# Designing a nanobody against a putative quinol monooxygenase

The target is a putative quinol monooxygenase from Marinomonas.

Target sequence: MFAAKEVFKERDIEIGSGSDGTASAGLPSQFDKGYFITAELRITDPNRVEETKARFKELCAITREEAGCTLFELHEFEEEPTKLMLWERFDSEEAFHFHHNAPYTIALKDKGLTEIVSIHQSDMV

Starting nanobody, numbered sequentially rather than by an antibody scheme: DVQLVESGGGLVQAGGSLRLSCAASGFTFSKYQMYWGRQAPGKGREWVSGINPNGSLTAYASSVKGRFTISRDNAKNTLYLQMNNLKPEDTALYYCVKFEYDNSDDLYFDSGTQYWGQGTQVTVSS

The two are predicted to dock like this:
């Protein structure tokens, strides 16, 4: 288990802290700051890169259907095939916890296909 | 003891509707995220829809979005799934699921405990 509590501690946030916006259901068209997460992941088995990406793409698709999720994207790096980045925006911390505690999120994490290299909560300026 | 009792399943023609209910007891229903899951013959279990404690946040599998509506009545300790425009591929045993996690504001969990009911069968004929 990586240090999930560190994401909730403002001193561990490398990009901005706190939130002064209001939540907007599914759309970033209202001016609100949102609840942003960036996570760098490492694929633990280089022979399972394509499987790992496919399963995380499935998670992205499910997560984007959550009412409180406005961004959930998996990015890869050409020169680092085992490196992934997740870019996430939720309307609120409660919406993030809805996703984070969802059985499909937990089930994917339990497969052990990645480890978290870093994870940061931030605010849009 | 946690008890989840699903009802409302049955045989329905494609294009039809059903409303599933789940009666919950043995815990403070209004404090927990609740889900519907299903298992088609010969397939693994899959998540269908979820709802947060106060009902303000919902999620749907892409295969059911726009056709299914999850809701809850915390005064009656009941979870619902309204299923419209049913298709043969919706044929499955449908489960009410209580998800419980052990946390104290942690961002990520190792695991959570899932309580599943016995299920209610939905069969959609073409």
């Amino acid at each position: 288990m990586f240090a999930a509590k560190e994401v909730f501690k403002e001193r561990d946030i490398e990009i901005g802290s706190g939130s002064d916006g209001t939540a907007s259901a599914g759309l970033p068209s209202q001016f609100d700051k949102g609840y942003f997460i960036t996570a760098e992941l490492r694929i633990t088995d280089p022979n399972r890169v394509e499987e790992t990406k496919a399963r995380f793409k499935e998670l992205c698709a499910i997560t984007r259907e959550e009412a409180g999720c406005t961004l959930f994207e998996l990015h890869e790096f050409e020169e680092e095939p085992t490196k992934l980045m997740l870019w996430e925006r939720f309307d609120s911390e409660e919406a993030f916890h809805f996703h984070h505690n969802a059985p499909y999120t937990i089930a994917l994490k339990d497969k052990g296909l990645t480890e978290i290299v870093s994870i940061h909560q931030s605010d849009m300026v | 003891d946690v008890q989840l009792v699903e009802s409302g399943g049955g045989l329905v023609q494609a294009g039809g509707s059903l409303r599933l209910s789940c009666a919950a007891s043995g815990f403070t229903f209004s404090k927990y995220q609740m889900y519907w899951g299903r298992q088609a013959p010969g397939k693994g279990r899959e998540w269908v829809s979820g709802i947060n404690p106060n009902g303000s946040l919902t999620a749907y599998a892409s295969s059911v979005k726009g056709r299914f509506t999850i809701s809850r009545d915390n005064a009656k300790n009941t979870l619902y799934l309204q299923m419209n425009n049913l298709k043969p591929e919706d044929t499955a045993l449908y489960y009410c699921v209580k998800f419980e996690y052990d946390n104290s504001d942690d961002l990520y969990f190792d695991s959570g405990t899932q309580y599943w009911g016995q299920g209610t069968q939905v069969t959609v004929s073409s």

Every structure and binding effect described here is computed, not measured.

## 1. L107→F

Is predicted binding lost with L107→F in the binder's CDR3?

Result: No, it is essentially preserved. L107 rests against target F96, whereas the phenylalanine finds no lasting partner and the binder shifts position. The contact with F96 therefore seems dispensable. The template, meaning the best design so far and the basis of each new variant, remains the starting nanobody.

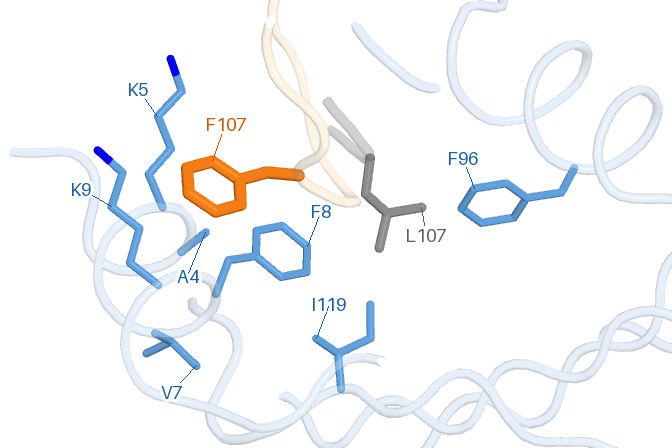
L107→F near target K9, F96 and I119, with the old side chain gray, the new one orange and target residues blue. The close-ups each come from a single predicted structure, whose polar contacts are dashed; some don't hold up in repeat predictions, and the text doesn't count them.

## 2. D110→S

Say we engineer D110→S into the binder's CDR3. Is the prediction a gain, a loss or no real change in binding?

Result: A gain. The aspartate only grazes target I106 and K109, and the serine is similarly loose against target I106 and D110. Nearby, binder L107 meets target H97 and takes over from binder F109 in making a backbone hydrogen bond to target K109. Removing a negative charge near the target's own D110 may ease repulsion and let the loop settle. The template takes on D110→S.

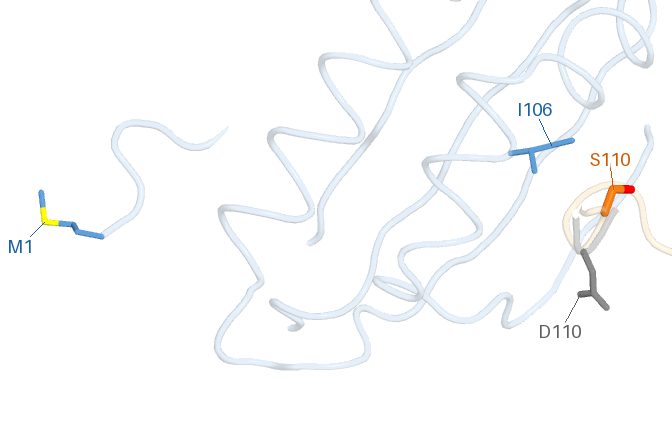
D110→S with target M1 and I106.

## 3. S111→L

Could S111→L in CDR3 boost the binder's affinity for the target?

Result: No, it is predicted to reduce binding. S111 lies at the fringe of target I106 and D110, and with leucine the binder cannot be placed reliably. There are no new contacts to interpret, though a bulky, nonpolar group may be ill suited beside an aspartate. S111 stays.

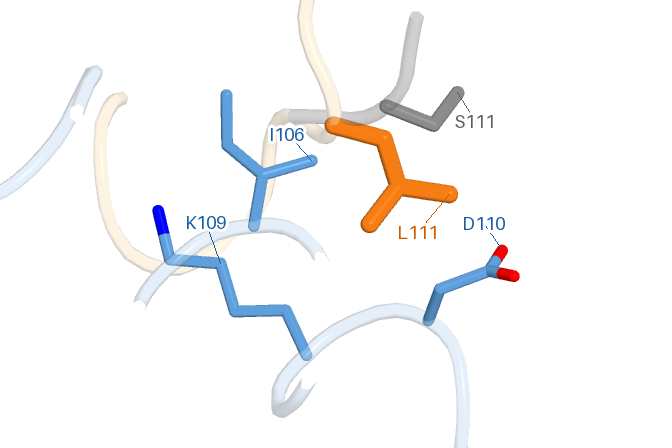
S111→L with target I106, K109 and D110.

## 4. L107→G

Is L107→G in CDR3 favourable or unfavourable for predicted binding?

Result: Neither; it looks neutral. Glycine gives up the leucine's packing against target F96 and H97 but keeps the backbone hydrogen bond to target K109. In this template, the main chain appears to matter more than the side chain. The replacement is not adopted.

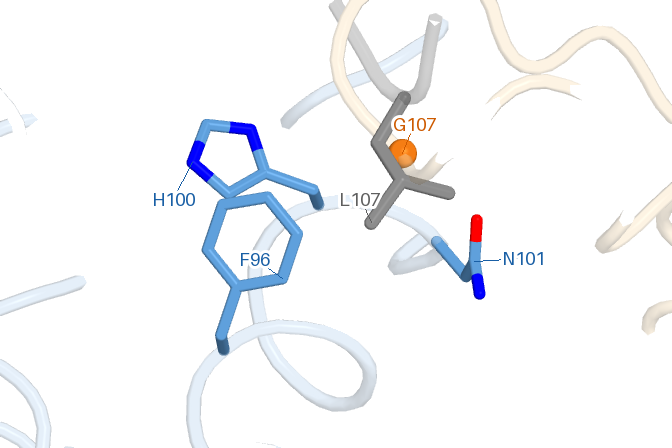
L107→G with target F96, H100 and N101, the old binder overlaid on the new pose.

## 5. D106→Y

Is binding gained or reduced with D106→Y in CDR3?

Result: Reduced, according to the prediction. D106 just brushes target I116, while the tyrosine variant has no dependable pose. The loop may need a small or charged residue here, but the contacts cannot establish that. The template keeps D106.

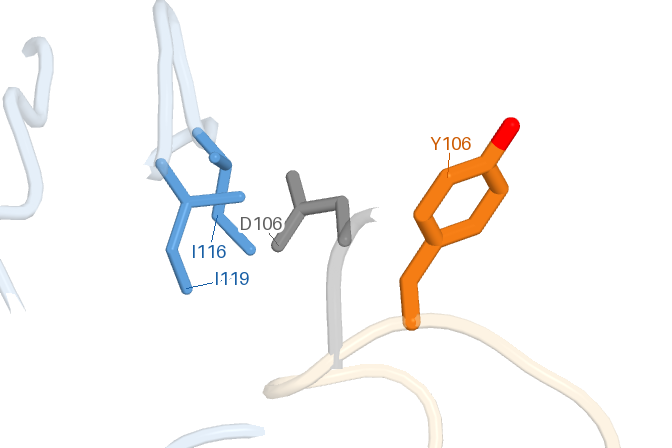
D106→Y with target I116 and I119.

## 6. Y108→F

Is Y108→F in CDR3 something we would regret ordering?

Result: Probably; predicted binding gets worse. Y108 nestles against target I37, A39, H100, I116 and I119 and hydrogen-bonds to E88 and H100. Phenylalanine retains only I119, the binder moves, and binder L107 leaves target H97. Since the replacement removes just a hydroxyl, that group probably anchors the ring among these largely nonpolar strand residues. Y108 stays.

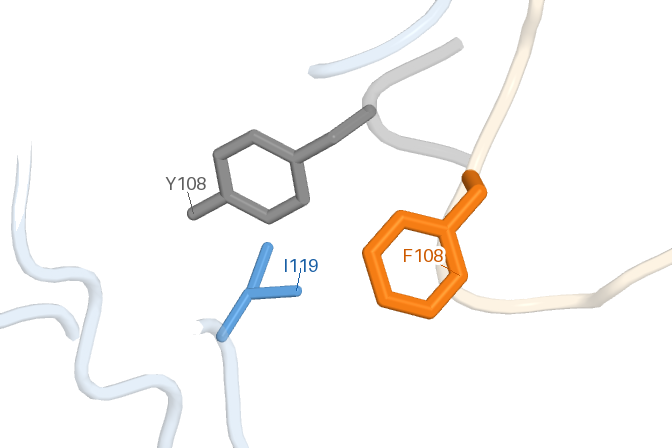
Y108→F with target I119, the old binder overlaid on the new pose.

## 7. F99→M

Is predicted binding lost with F99→M in CDR3?

Result: No, it is gained. Both side chains lie against P103 and I106 on a target helix. The new contacts are in CDR2, where S56 hydrogen-bonds to target E94 and L57 reaches target A67. Flexible methionine may cover the same nonpolar patch as the rigid ring while letting the rest of the binder sit better. F99→M joins D110→S in the template.

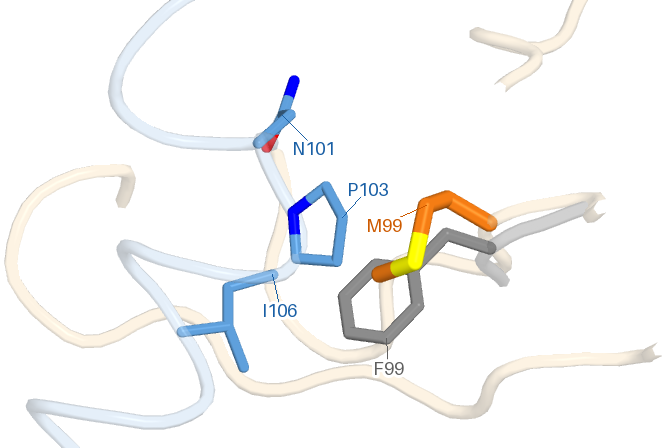
F99→M with target N101, P103 and I106, the old binder overlaid on the new pose.

## 8. S111→V

Say we put S111→V into CDR3. Should we expect a gain, a loss or no real change in binding?

Result: A predicted loss. Serine lightly touches target I106 and D110; valine keeps only the faint contact with D110. The binder repositions, breaking the bond from its S56 to target E94. Leucine also fares poorly here, which suggests that this position prefers a small, polar side chain. The template is unchanged.

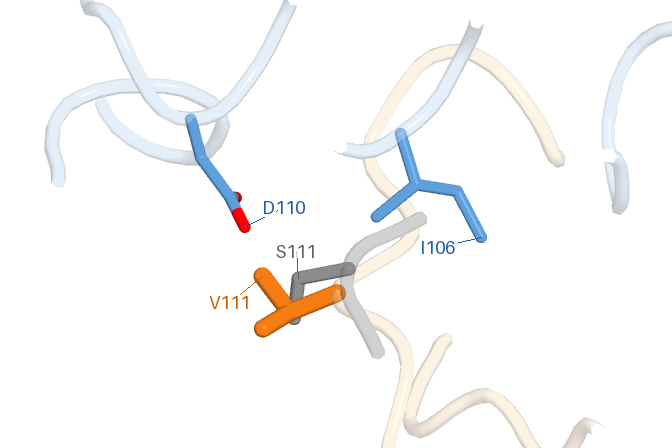
S111→V with target I106 and D110.

## 9. Q33→L

Could Q33→L in CDR1 boost affinity?

Result: No, it is predicted to reduce binding sharply. Q33 both leans on target F98 and hydrogen-bonds to its backbone, whereas the leucine variant yields no trustworthy arrangement of the complex. A leucine side chain cannot make that bond, so the amide may be important for positioning the binder. Q33 stays.

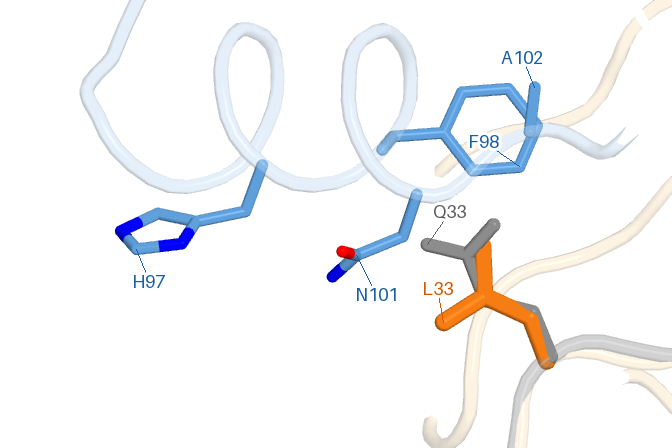
Q33→L with target H97, F98, N101 and A102, the variant overlaid on the earlier design's pose.

## 10. Y101→F

Is Y101→F in CDR3 favourable or unfavourable for binding?

Result: Unfavourable, as modelled. Tyrosine's packing against target N101 gives way to a backbone hydrogen bond with the same residue. Meanwhile, binder N52 and S56 both lose their hydrogen bonds to target E94. The cost may lie in CDR2, although the contacts do not show how removing the hydroxyl is felt there. The template keeps Y101.

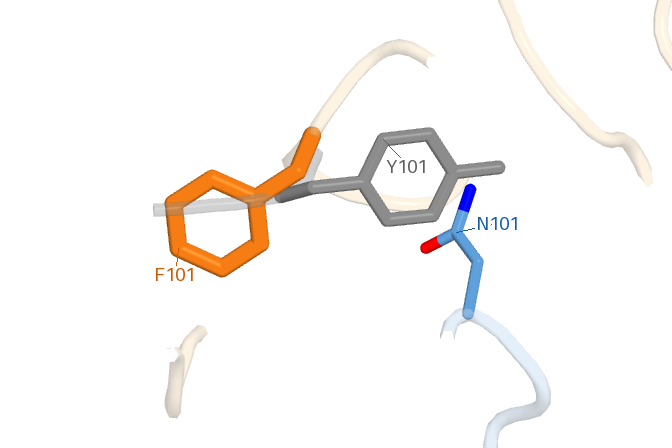
Y101→F with target N101, the old binder overlaid on the new pose.

## 11. T58→K

Is predicted binding gained or reduced with T58→K in CDR2?

Result: Reduced. Threonine and lysine make the same hydrogen bond with target A67, main chain to main chain, yet the binder sits differently. The local contacts do not explain the decline. One possibility is that β-branched threonine better supports an extended backbone. T58 stays.

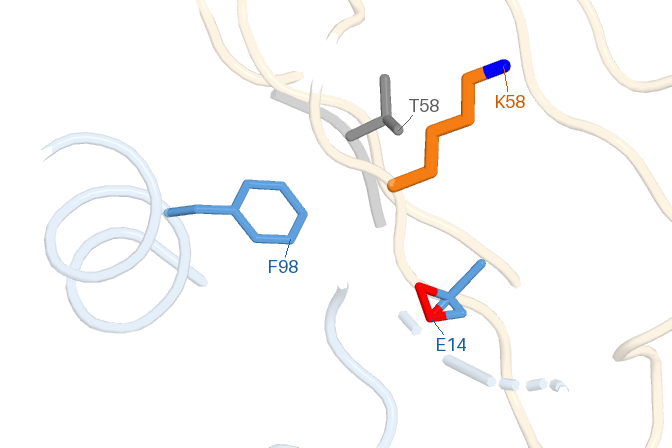
T58→K with target E14 and F98.

## 12. F109→W

Would we regret ordering F109→W in CDR3?

Result: No, it improves predicted binding. Phenylalanine contacts target I116 alone, while tryptophan also reaches F56, T105 and K109. Next door, binder S110 gains a hydrogen bond to target N101, packing against I106 and a backbone hydrogen bond to K109, although binder L107 leaves target F96. The larger ring plausibly fills space between the target's helices and strand, steadying the loop. F109→W enters the template.

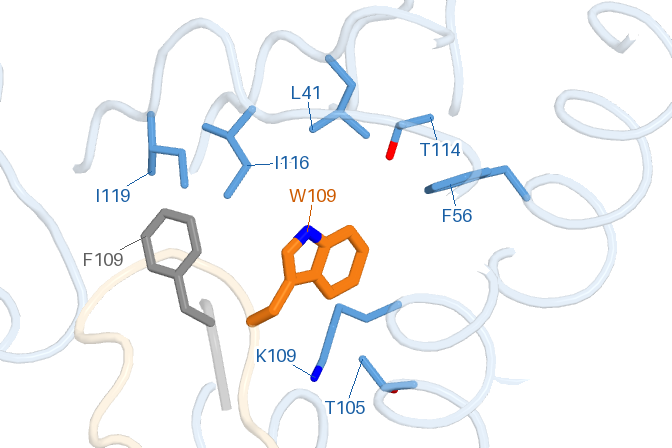
F109→W with target residues including F56, T105, K109 and I116.

## 13. I51→V

Is binding lost with I51→V in CDR2?

Result: No, it is predicted to stay about level. Both residues merely skim target F98, so trimming a methyl group changes little locally. The bond between binder S56 and target E94 disappears without evident cost, suggesting that it is not decisive by itself. The template retains I51.

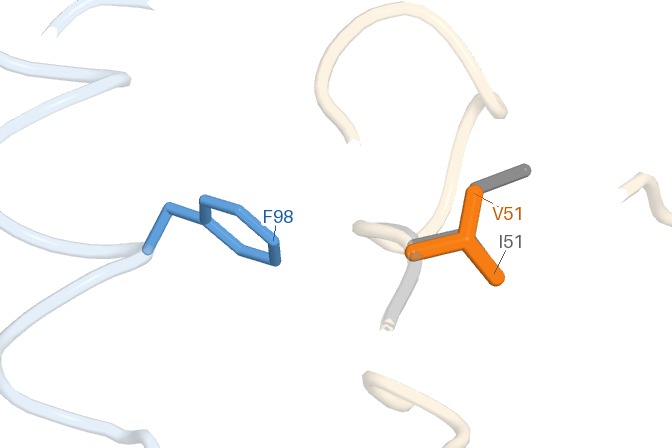
I51→V with target F98.

## 14. G112→S

Say we build G112→S into CDR3. Gain, loss or no real change in predicted binding?

Result: A large loss. Glycine has a glancing contact with target I106, and serine adds another with target D110. The binder shifts, and its S56, W109 and S110 lose interactions with target E94, K109 and N101, respectively. Glycine may permit a backbone shape or close approach that even a small side chain disrupts. G112 stays.

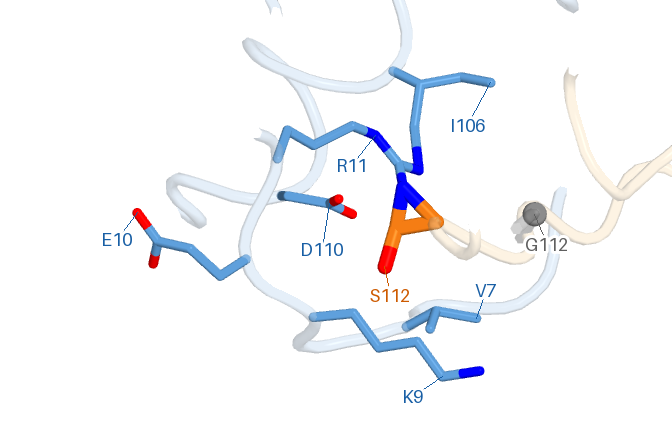
G112→S with target residues including K9, I106 and D110, the old binder overlaid on the new pose.

## 15. L107→G

Could L107→G in CDR3 boost affinity on the current template?

Result: Yes, it is now predicted to boost binding. By this stage the leucine lies against target K9 rather than F96 and H97, and glycine makes no persistent contact, so contacts alone do not explain the gain. The same replacement is neutral in variant 4, before M99 and W109 are present. Added flexibility may help the altered loop seat Y108 and W109. The template takes on L107→G.

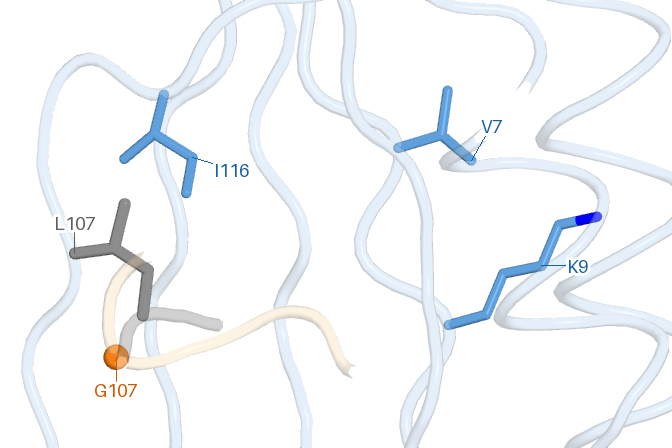
L107→G with target V7, K9 and I116.

## 16. D106→L

Is D106→L in CDR3 favourable or unfavourable for predicted binding?

Result: Strongly unfavourable. D106 now sits against target I116, while leucine meets I119 instead. Binder W47, S56 and Y108 also lose interactions with target P103, E94 and E88, respectively. Together with the tyrosine variant, this suggests that the short, charged aspartate maintains the loop's shape, even with nonpolar target residues nearby. D106 stays.

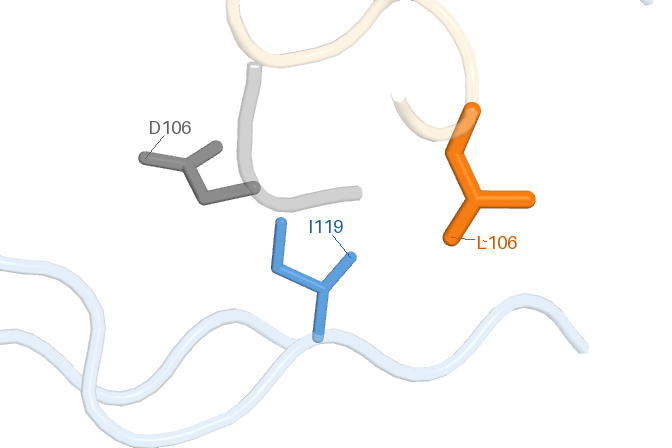
D106→L with target I119, the old binder overlaid on the new pose.

## 17. Y101→S

Is predicted binding gained or reduced with Y101→S in CDR3?

Result: Greatly reduced. Serine, like tyrosine, contacts target N101. Binder G107 gains a backbone hydrogen bond to target K109, and binder Y108 meets target F96. However, binder S56, L57 and W109 lose their hold on target E94, A67 and F56, respectively. Since phenylalanine also falls short here, both ring and hydroxyl may help organize the wider interface. Y101 stays.

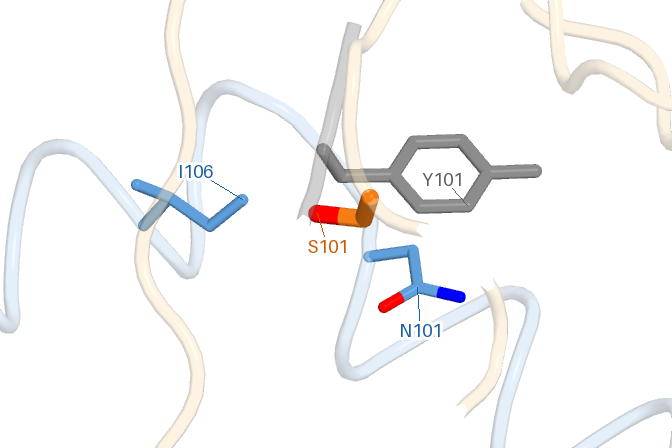
Y101→S with target N101 and I106.

## The final design

The best design combines F99→M, L107→G, F109→W and D110→S, all in CDR3. It is predicted to bind far better than the starting nanobody, and its interface is modelled with confidence.

Final sequence: DVQLVESGGGLVQAGGSLRLSCAASGFTFSKYQMYWGRQAPGKGREWVSGINPNGSLTAYASSVKGRFTISRDNAKNTLYLQMNNLKPEDTALYYCVKMEYDNSDDGYWSSGTQYWGQGTQVTVSS

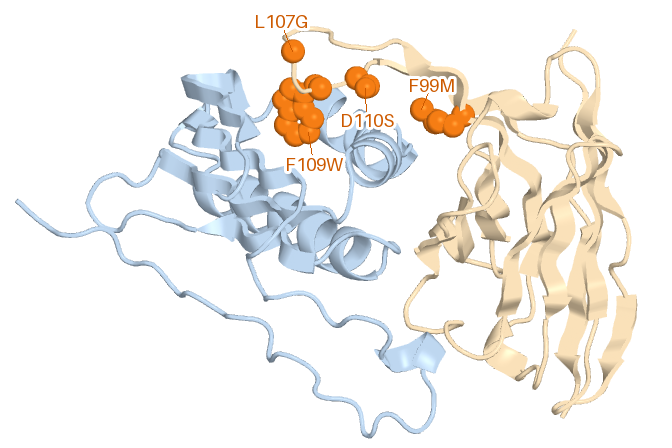
The whole final complex, with the target pale blue, the binder pale orange and side chains that differ from the start as orange spheres.

## What this target wants from a binder

The predictions favour aromatic anchors in CDR3. Tyrosine at 108 lies against target I37, A39, I116 and I119 while hydrogen-bonding to E88, and tryptophan at 109 spans target F56, T105, K109 and I116. Around them, the favoured binder residues are small: D106, S110, S111, G112 and, once M99 and W109 are present, G107. Flexible, nonpolar M99 suits target P103 and I106, and tyrosine at 101 is preferred beside target N101.

Outside CDR3, the predictions favour keeping Q33 for its bond to the backbone of target F98, and T58 opposite target A67. Binder N52, N54 and S56 bond to target E94, Y35 and W47 cover target P103, and K65 forms a salt bridge with target E65, though no variant tests these binder positions.

The replacements to avoid, on these predictions, are those that remove the amide at 33 or the hydroxyl at 108, trim the tyrosine at 101, put lysine at 58, add hydrophobic bulk at 106 or 111, or give 112 a side chain.